Side-chain changes in a minibinder against a DUF5082 protein

A lone cysteine sat near one end of the helical site studied here, on the DUF5082 domain-containing protein of Peribacillus asahii. The binder had 63 residues, forming two helices joined by a loop. All structures were computed, and every effect reflects a prediction model's rating of the interface, not a measurement.

Target sequence: MGEVLNVVFDSSLSSLYSKLAKKQDELRRLQEIIPELEQLYNDFAINALACLEPSLAADAWKGDIASDFDEFRNREVYDSYKQILDEQFPQLFLIIQSKIESLLEEIQALHKAIAAAEAAAREEKEAKALQGK

Starting binder: MDKDEDFKIFTKLEKNAKKILKIPEKENPFGPVGDQKIVKLVKKYKDFLEEIIELFEEEEEEE

Co-folded model of the target and the binder:
Amino acid sequence: MGEVLNVVFDSSLSSLYSKLAKKQDELRRLQEIIPELEQLYNDFAINALACLEPSLAADAWKGDIASDFDEFRNREVYDSYKQILDEQFPQLFLIIQSKIESLLEEIQALHKAIAAAEAAAREEKEAKALQGK
Amino acid sequence: MDKDEDFKIFTKLEKNAKKILKIPEKENPFGPVGDQKIVKLVKKYKDFLEEIIELFEEEEEEE
Repeated sequence: MGEVLNVVFDSSLSSLYSKLAKKQDELRRLQEIIPELEQLYNDFAINALACLEPSLAADAWKGDIASDFDEFRNREVYDSYKQILDEQFPQLFLIIQSKIESLLEEIQALHKAIAAAEAAAREEKEAKALQGK
Repeated sequence: MDKDEDFKIFTKLEKNAKKILKIPEKENPFGPVGDQKIVKLVKKYKDFLEEIIELFEEEEEEE
């Protein structure tokens, strides 16, 4: 534990404090995004019927070649919306959750490094006081 | 390793959202009312995605 060095006046301890503050801010911002993202996911799910039922609204366009082309375009939009809802939202939540877990581990490691650096600085100060007089 | 995979996923997510947003409102297959809701939702999704990407990029900027 004494390996942290006498860096009380060193920029490395200041660098650790700065890095901790950055990581804590990143964690806070990600945690604040989660409930908004969950609400958006729910809104996507609720409105999926609007995407899933274009054929239920089809009534006057039977036998039209332009109708076949519009049907193809509708499928592409529908497929993209469904992919966002069914695959991409779950992927995004997993990525964010994994990042939160990584940030928590980094923050814990930074707290330990800071505590060790502060303890080493106190021990050095006490040793000098004992020797200097 | 995992950061490059996250960025690839973010790029794919953004591409999918942009695909929906390129369709003109009056040509959207969901009709005027459904069209407007879907476009607003996808735009909001894209905006959140960009905010998340920025947060991930800030972490990479310095060792």

Each variant was built on the best design so far and compared with it. Changes always refer to the binder.

Pro29Gln + Phe30Leu altered two loop residues that lay against the target's Val77, with Pro29 also touching its Asn74 and Phe30 its Cys51. The pair was predicted to be neutral and was not kept. Neither replacement held a steady contact, though a new salt bridge from binder Asp35 to target Arg73 may have compensated.

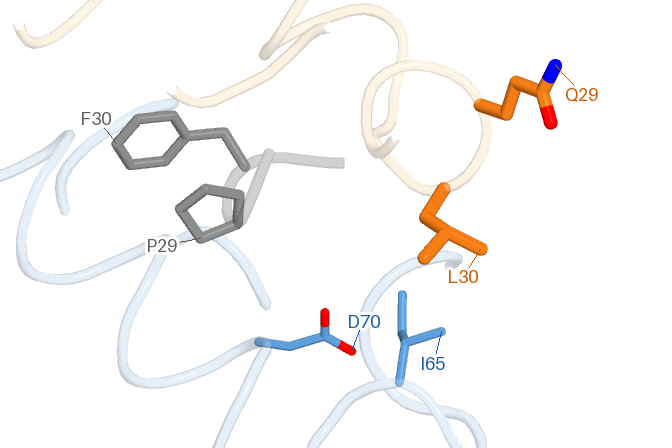
Pro29Gln + Phe30Leu near target Ile65 and Asp70, with the old binder overlaid on the new pose, old side chains in gray, new ones in orange and target residues in blue. In every panel, a dashed line is a polar contact in that particular model; a bond that most other predictions lack is treated as absent in the text.

Leu55Val shortened a second-helix residue resting on the target's Arg29 and Leu30. Predicted affinity was higher, and the change was carried forward. Valine kept both contacts and added target Glu26, perhaps because a side chain branched near the backbone fitted this spot more closely.

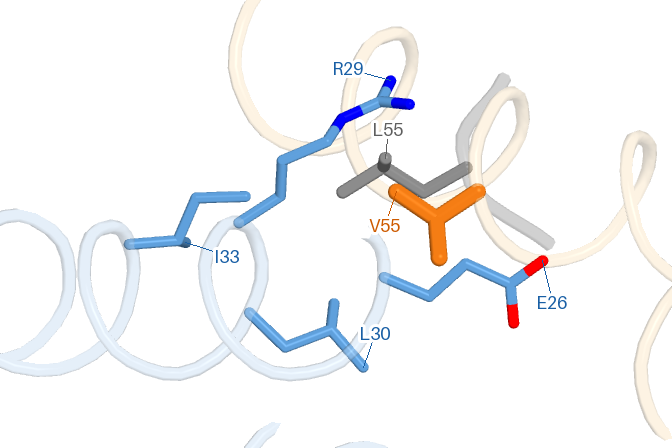
Leu55Val with target Glu26, Arg29, Leu30 and Ile33.

Ile9Val + Phe56Trp changed a residue on each helix. Both touched the target's Ile95, with Ile9 also meeting its Gln91 and Phe56 its Lys99. The variant scored level and was set aside. Those contacts survived and tryptophan reached target Leu30, but binder Tyr45 lost a hydrogen bond to target Gln88, so gains and losses may have cancelled.

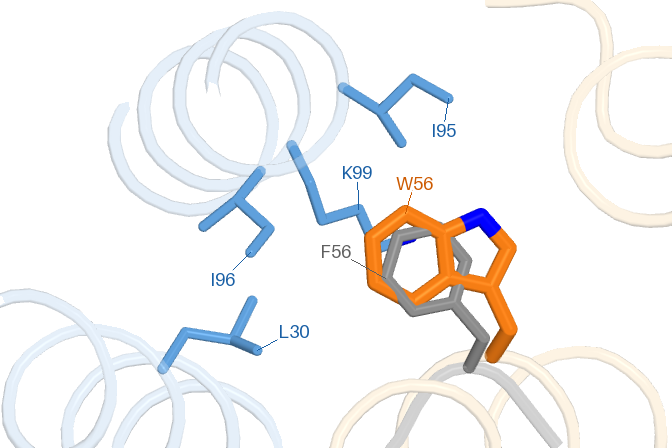
Phe56Trp with target Leu30, Ile95, Ile96 and Lys99.

Ile38Phe put a ring on the second helix, where isoleucine touched the target's Cys51 and Tyr81. It was predicted to be deleterious. Phenylalanine kept Tyr81 but exchanged Cys51 for Val77, suggesting that a rigid ring suited the space poorly.

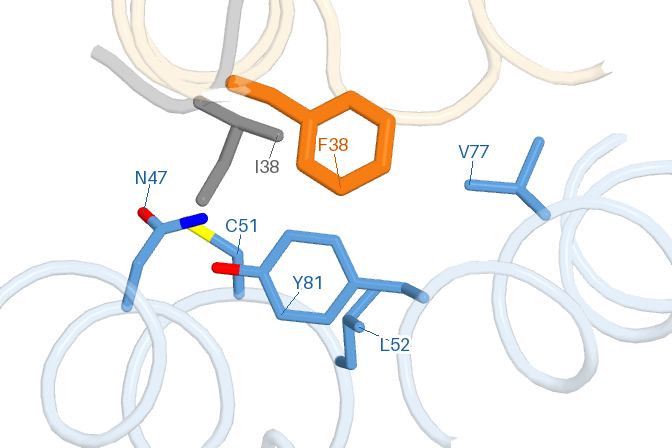
Ile38Phe with target Asn47, Cys51, Leu52, Val77 and Tyr81.

Lys37Met + Val42Glu replaced a lysine hydrogen-bonded to the target's Asn47 and a valine lying against its Phe44. Predicted affinity was far lower, and the model could not place the binder reliably. Burying a charge against an aromatic ring is costly, but the lost hydrogen bond could also have contributed.

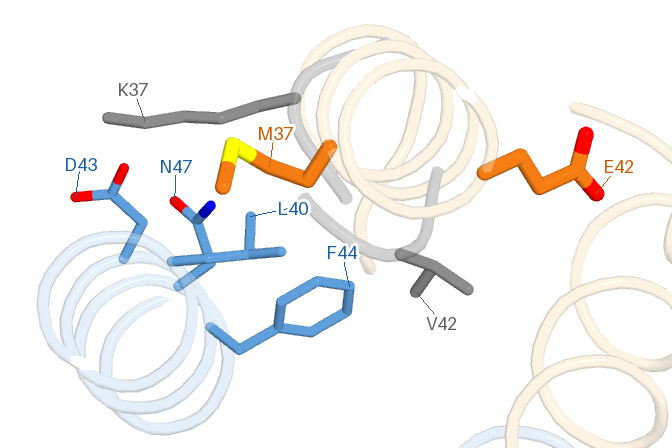
Lys37Met + Val42Glu with target Leu40, Asp43, Phe44 and Asn47.

Phe48Ile removed a second-helix ring that covered the target's Glu36, Leu37 and Leu40. The predicted effect was neutral, and the change was not adopted. Isoleucine touched only Glu36, so the ring's wider reach apparently added little.

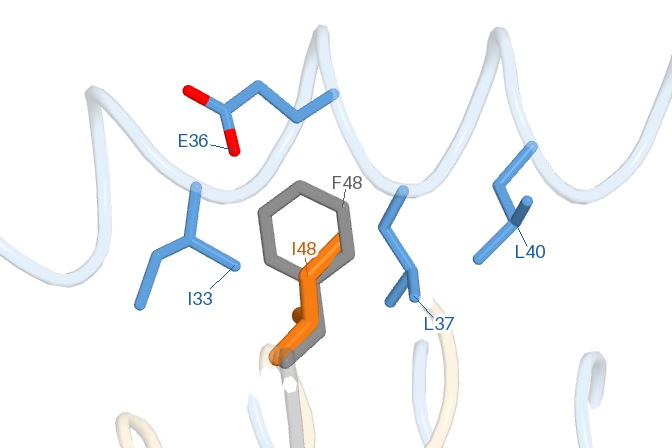
Phe48Ile with target Ile33, Glu36, Leu37 and Leu40.

Leu49Phe + Phe56Lys altered the leucine on the target's Leu92 and the phenylalanine on its Ile95 and Lys99. This variant scored far below the best design so far, with no trustworthy binding arrangement. A ring may have crowded Leu92, or lysine may have been repelled by Lys99 while giving up nonpolar packing.

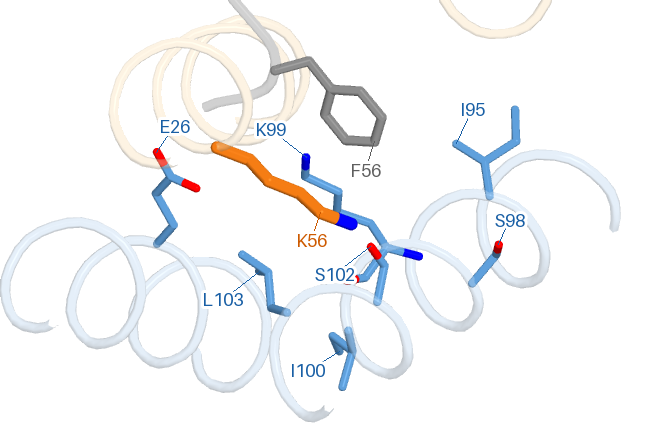
Phe56Lys, with the variant overlaid on the earlier pose, near target Glu26, Ile95, Lys99 and Leu103.

Val55Ile added one carbon to the residue facing the target's Glu26, Arg29 and Leu30. Predicted affinity was essentially unchanged, so valine stayed. Isoleucine met the same three residues. Unlike leucine, both branch at the beta carbon, hinting that shape mattered more than size here.

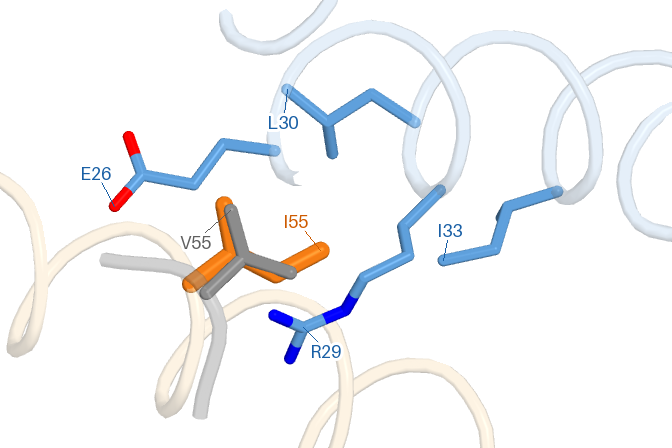
Val55Ile with target Glu26, Arg29, Leu30 and Ile33.

Ile38Met + Glu51Leu changed the isoleucine on the target's Cys51 and Tyr81 and a glutamate resting on its Ile33. The combination was predicted to be neutral and was dropped. Methionine touched target Asn47 and Tyr81, while leucine only grazed Ile33. A flexible chain may have adapted to position 38 better than the ring had.

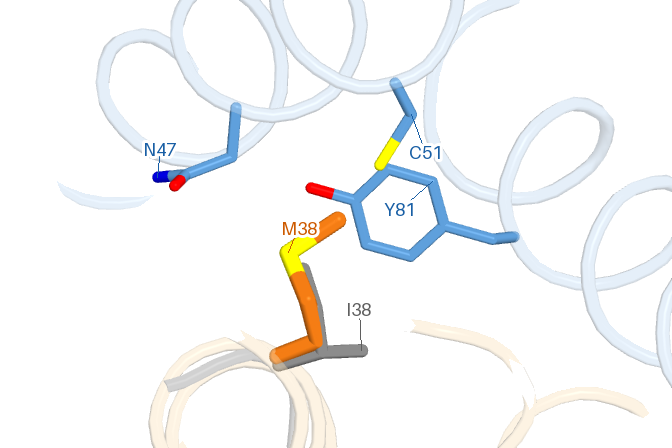
Ile38Met with target Asn47, Cys51 and Tyr81.

Leu13Tyr + Phe48Ile enlarged a first-helix residue touching the target's Gln88 and again removed the ring over its Glu36, Leu37 and Leu40. The pair was predicted to be beneficial, and both were kept. Tyrosine spread across target Gln88, Gln91 and Leu92, while isoleucine retained Glu36 and Leu37. Since Phe48Ile alone had been neutral, the tyrosine's broader packing probably supplied the gain.

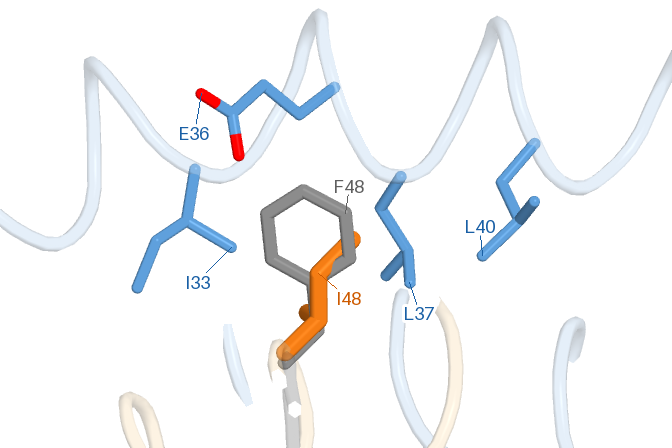
Phe48Ile with target Ile33, Glu36, Leu37 and Leu40.

Ile9Asp + Ile52Val replaced one isoleucine on the target's Ile95 and another against its Ile33 and Ile96. Predicted affinity was lower. Valine kept both partners, but aspartate made no lasting contact, and binder Phe10 also left Ile95. Uncovering that nonpolar residue was a plausible cause, though looser packing by valine could not be excluded.

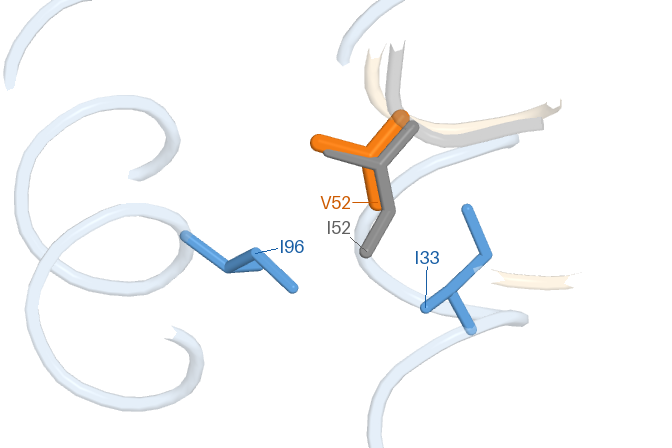
Ile52Val with target Ile33 and Ile96.

Phe30Glu put a charge in the loop, where the ring touched the target's Cys51 and Val77. It scored about the same and was not retained. Glutamate found no steady partner, again suggesting that this ring was dispensable, although binder Lys19 gained a salt bridge to target Glu76.

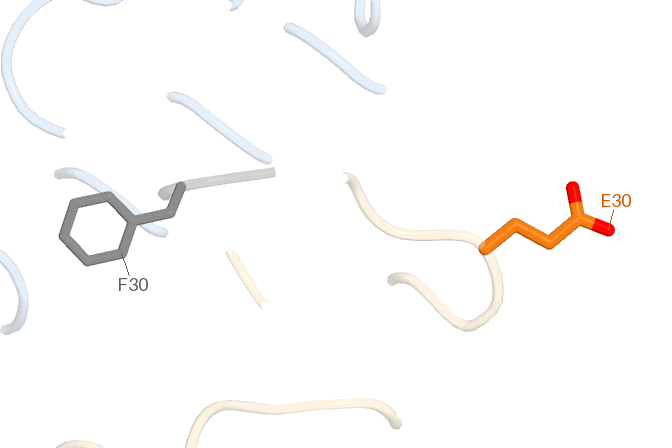
Phe30Glu, with the old binder overlaid on the new pose and no target residue near enough to draw.

Lys19Arg + Glu58Gln changed a first-helix lysine that brushed the target's Glu76 and Ser80, and a second-helix glutamate paired with its Arg29 but close to its acidic Asp25 and Glu26. The prediction was neutral, and neither was kept. Arginine only skimmed Glu76, while glutamine touched Glu26 and hydrogen-bonded to Arg29. Relief from repulsion may have balanced the lost salt bridge.

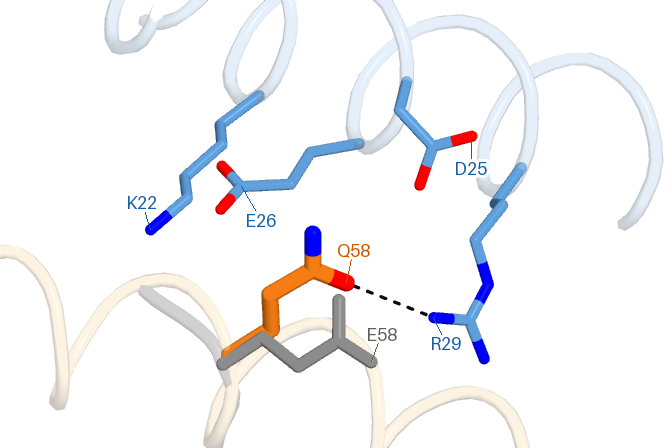
Glu58Gln with target Lys22, Asp25, Glu26 and Arg29.

Glu27Leu + Glu59Ala removed two acids. Glu27, in the loop, had no steady contact by then, while Glu59, on the second helix, formed salt bridges with the target's Lys23 and Lys99 but lay near its Glu26 and Glu106. The variant scored above the best design so far and replaced it. Leucine settled on target Val77, and the alanine's backbone hydrogen-bonded to Lys23. Added nonpolar packing, reduced repulsion or both could explain the gain.

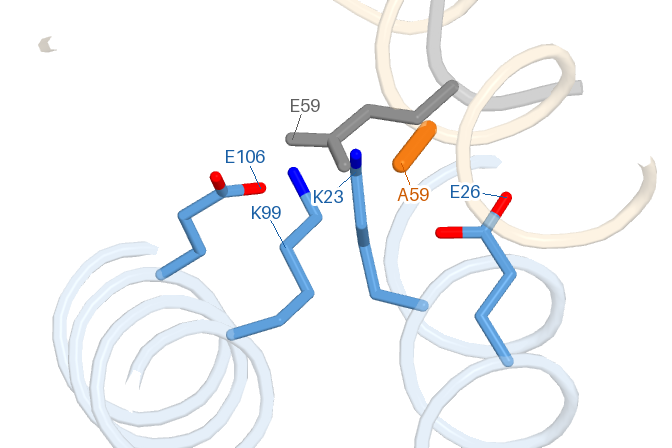
Glu59Ala with target Lys23, Glu26, Lys99 and Glu106.

Phe30Glu + Asp35Met changed the loop ring, now without a steady partner, and a second-helix aspartate paired with the target's Arg73. Predicted affinity held level, and the pair was left behind. Glutamate again made no lasting contact, while methionine lay against target Val77, apparently an even trade for the salt bridge.

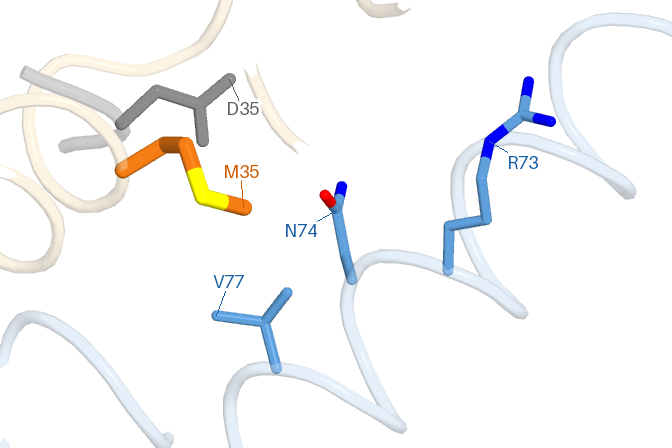
Asp35Met with target Arg73, Asn74 and Val77.

Val42Phe enlarged the residue touching the target's Phe44. It was predicted to be neutral and was not taken forward. The ring kept Phe44 and also reached target Ser80, Tyr81 and Ile84. The contacts did not explain why this extra packing brought no gain.

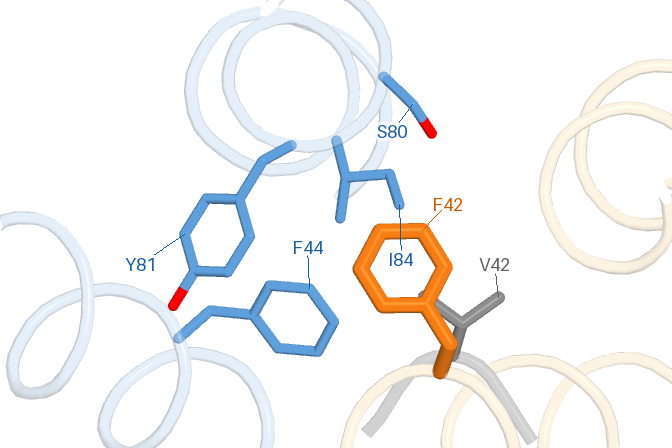
Val42Phe with target Phe44, Ser80, Tyr81 and Ile84.

Pro32Ser + Val33Lys altered the junction of the loop and second helix, where neither residue steadily touched the target. The variant scored on a par with the best design so far, which stayed. The replacements made no steady contact either, which probably explained the tolerance.

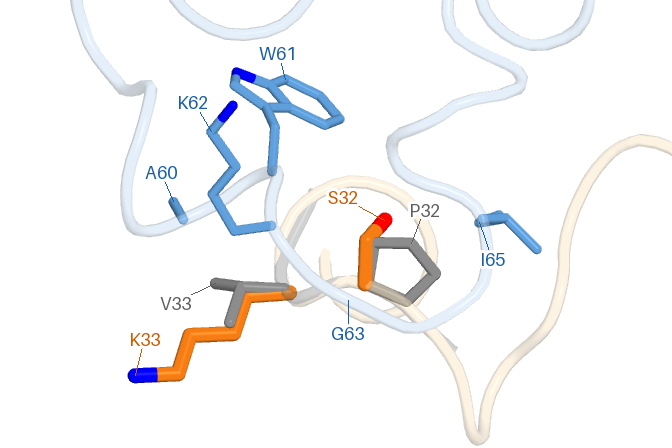
Pro32Ser + Val33Lys near target Ala60, Trp61, Lys62, Gly63 and Ile65.

Phe10Tyr + Leu49Ala added a hydroxyl to the first-helix ring on the target's Leu92 and Ile95 and trimmed the leucine that also met Leu92. Predicted affinity was far lower. Tyrosine kept only Ile95, and alanine had no steady contact. Withdrawing both from Leu92 likely opened a gap in the nonpolar interface, though their separate effects were unknown.

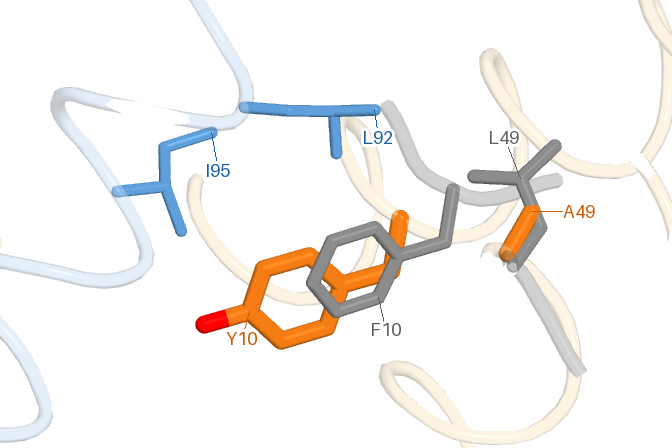
Phe10Tyr + Leu49Ala with target Leu92 and Ile95.

The overall best design carried Leu13Tyr + Glu27Leu + Phe48Ile + Leu55Val + Glu59Ala. It scored far above the start, with a confidently predicted interface.

Final binder: MDKDEDFKIFTKYEKNAKKILKIPEKLNPFGPVGDQKIVKLVKKYKDILEEIIEVFEEAEEEE

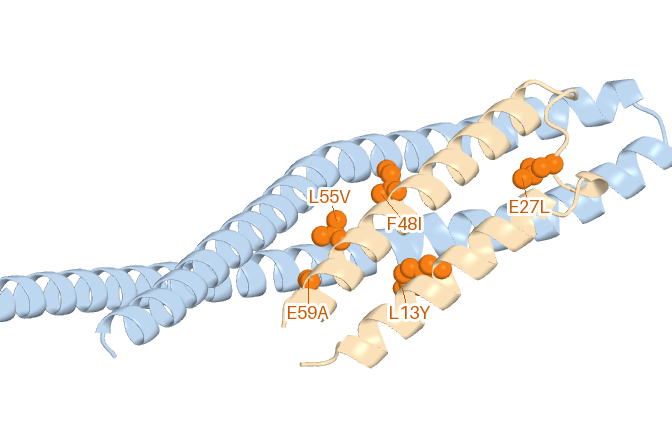
The whole final complex, with the target pale blue, the binder pale orange and side chains that differ from the start as orange spheres.

The predictions favored nonpolar cover for the target's Leu92, Ile95 and Ile96, supplied by binder Ile9, Phe10, Leu49, Ile52 and Phe56, with the broad ring of Tyr13 alongside. Binder Tyr45, never varied, spanned target Leu40, Phe44, Ile84, Phe89 and Leu92. Elsewhere, they favored a beta-branched residue at binder position 55, a non-aromatic hydrophobe at 38 and, as a pair, leucine at 27 with alanine at 59. Positions 30, 32, 33 and 48 were tolerant.

They argued against a ring at binder position 38 and, from paired changes only, against charges at 9, 42 or 56 and against enlarging or trimming Leu49. Overall, the predictions favored well-fitted nonpolar side chains along the target's helices, while extra bulk or salt bridges at the margins offered no dependable gain.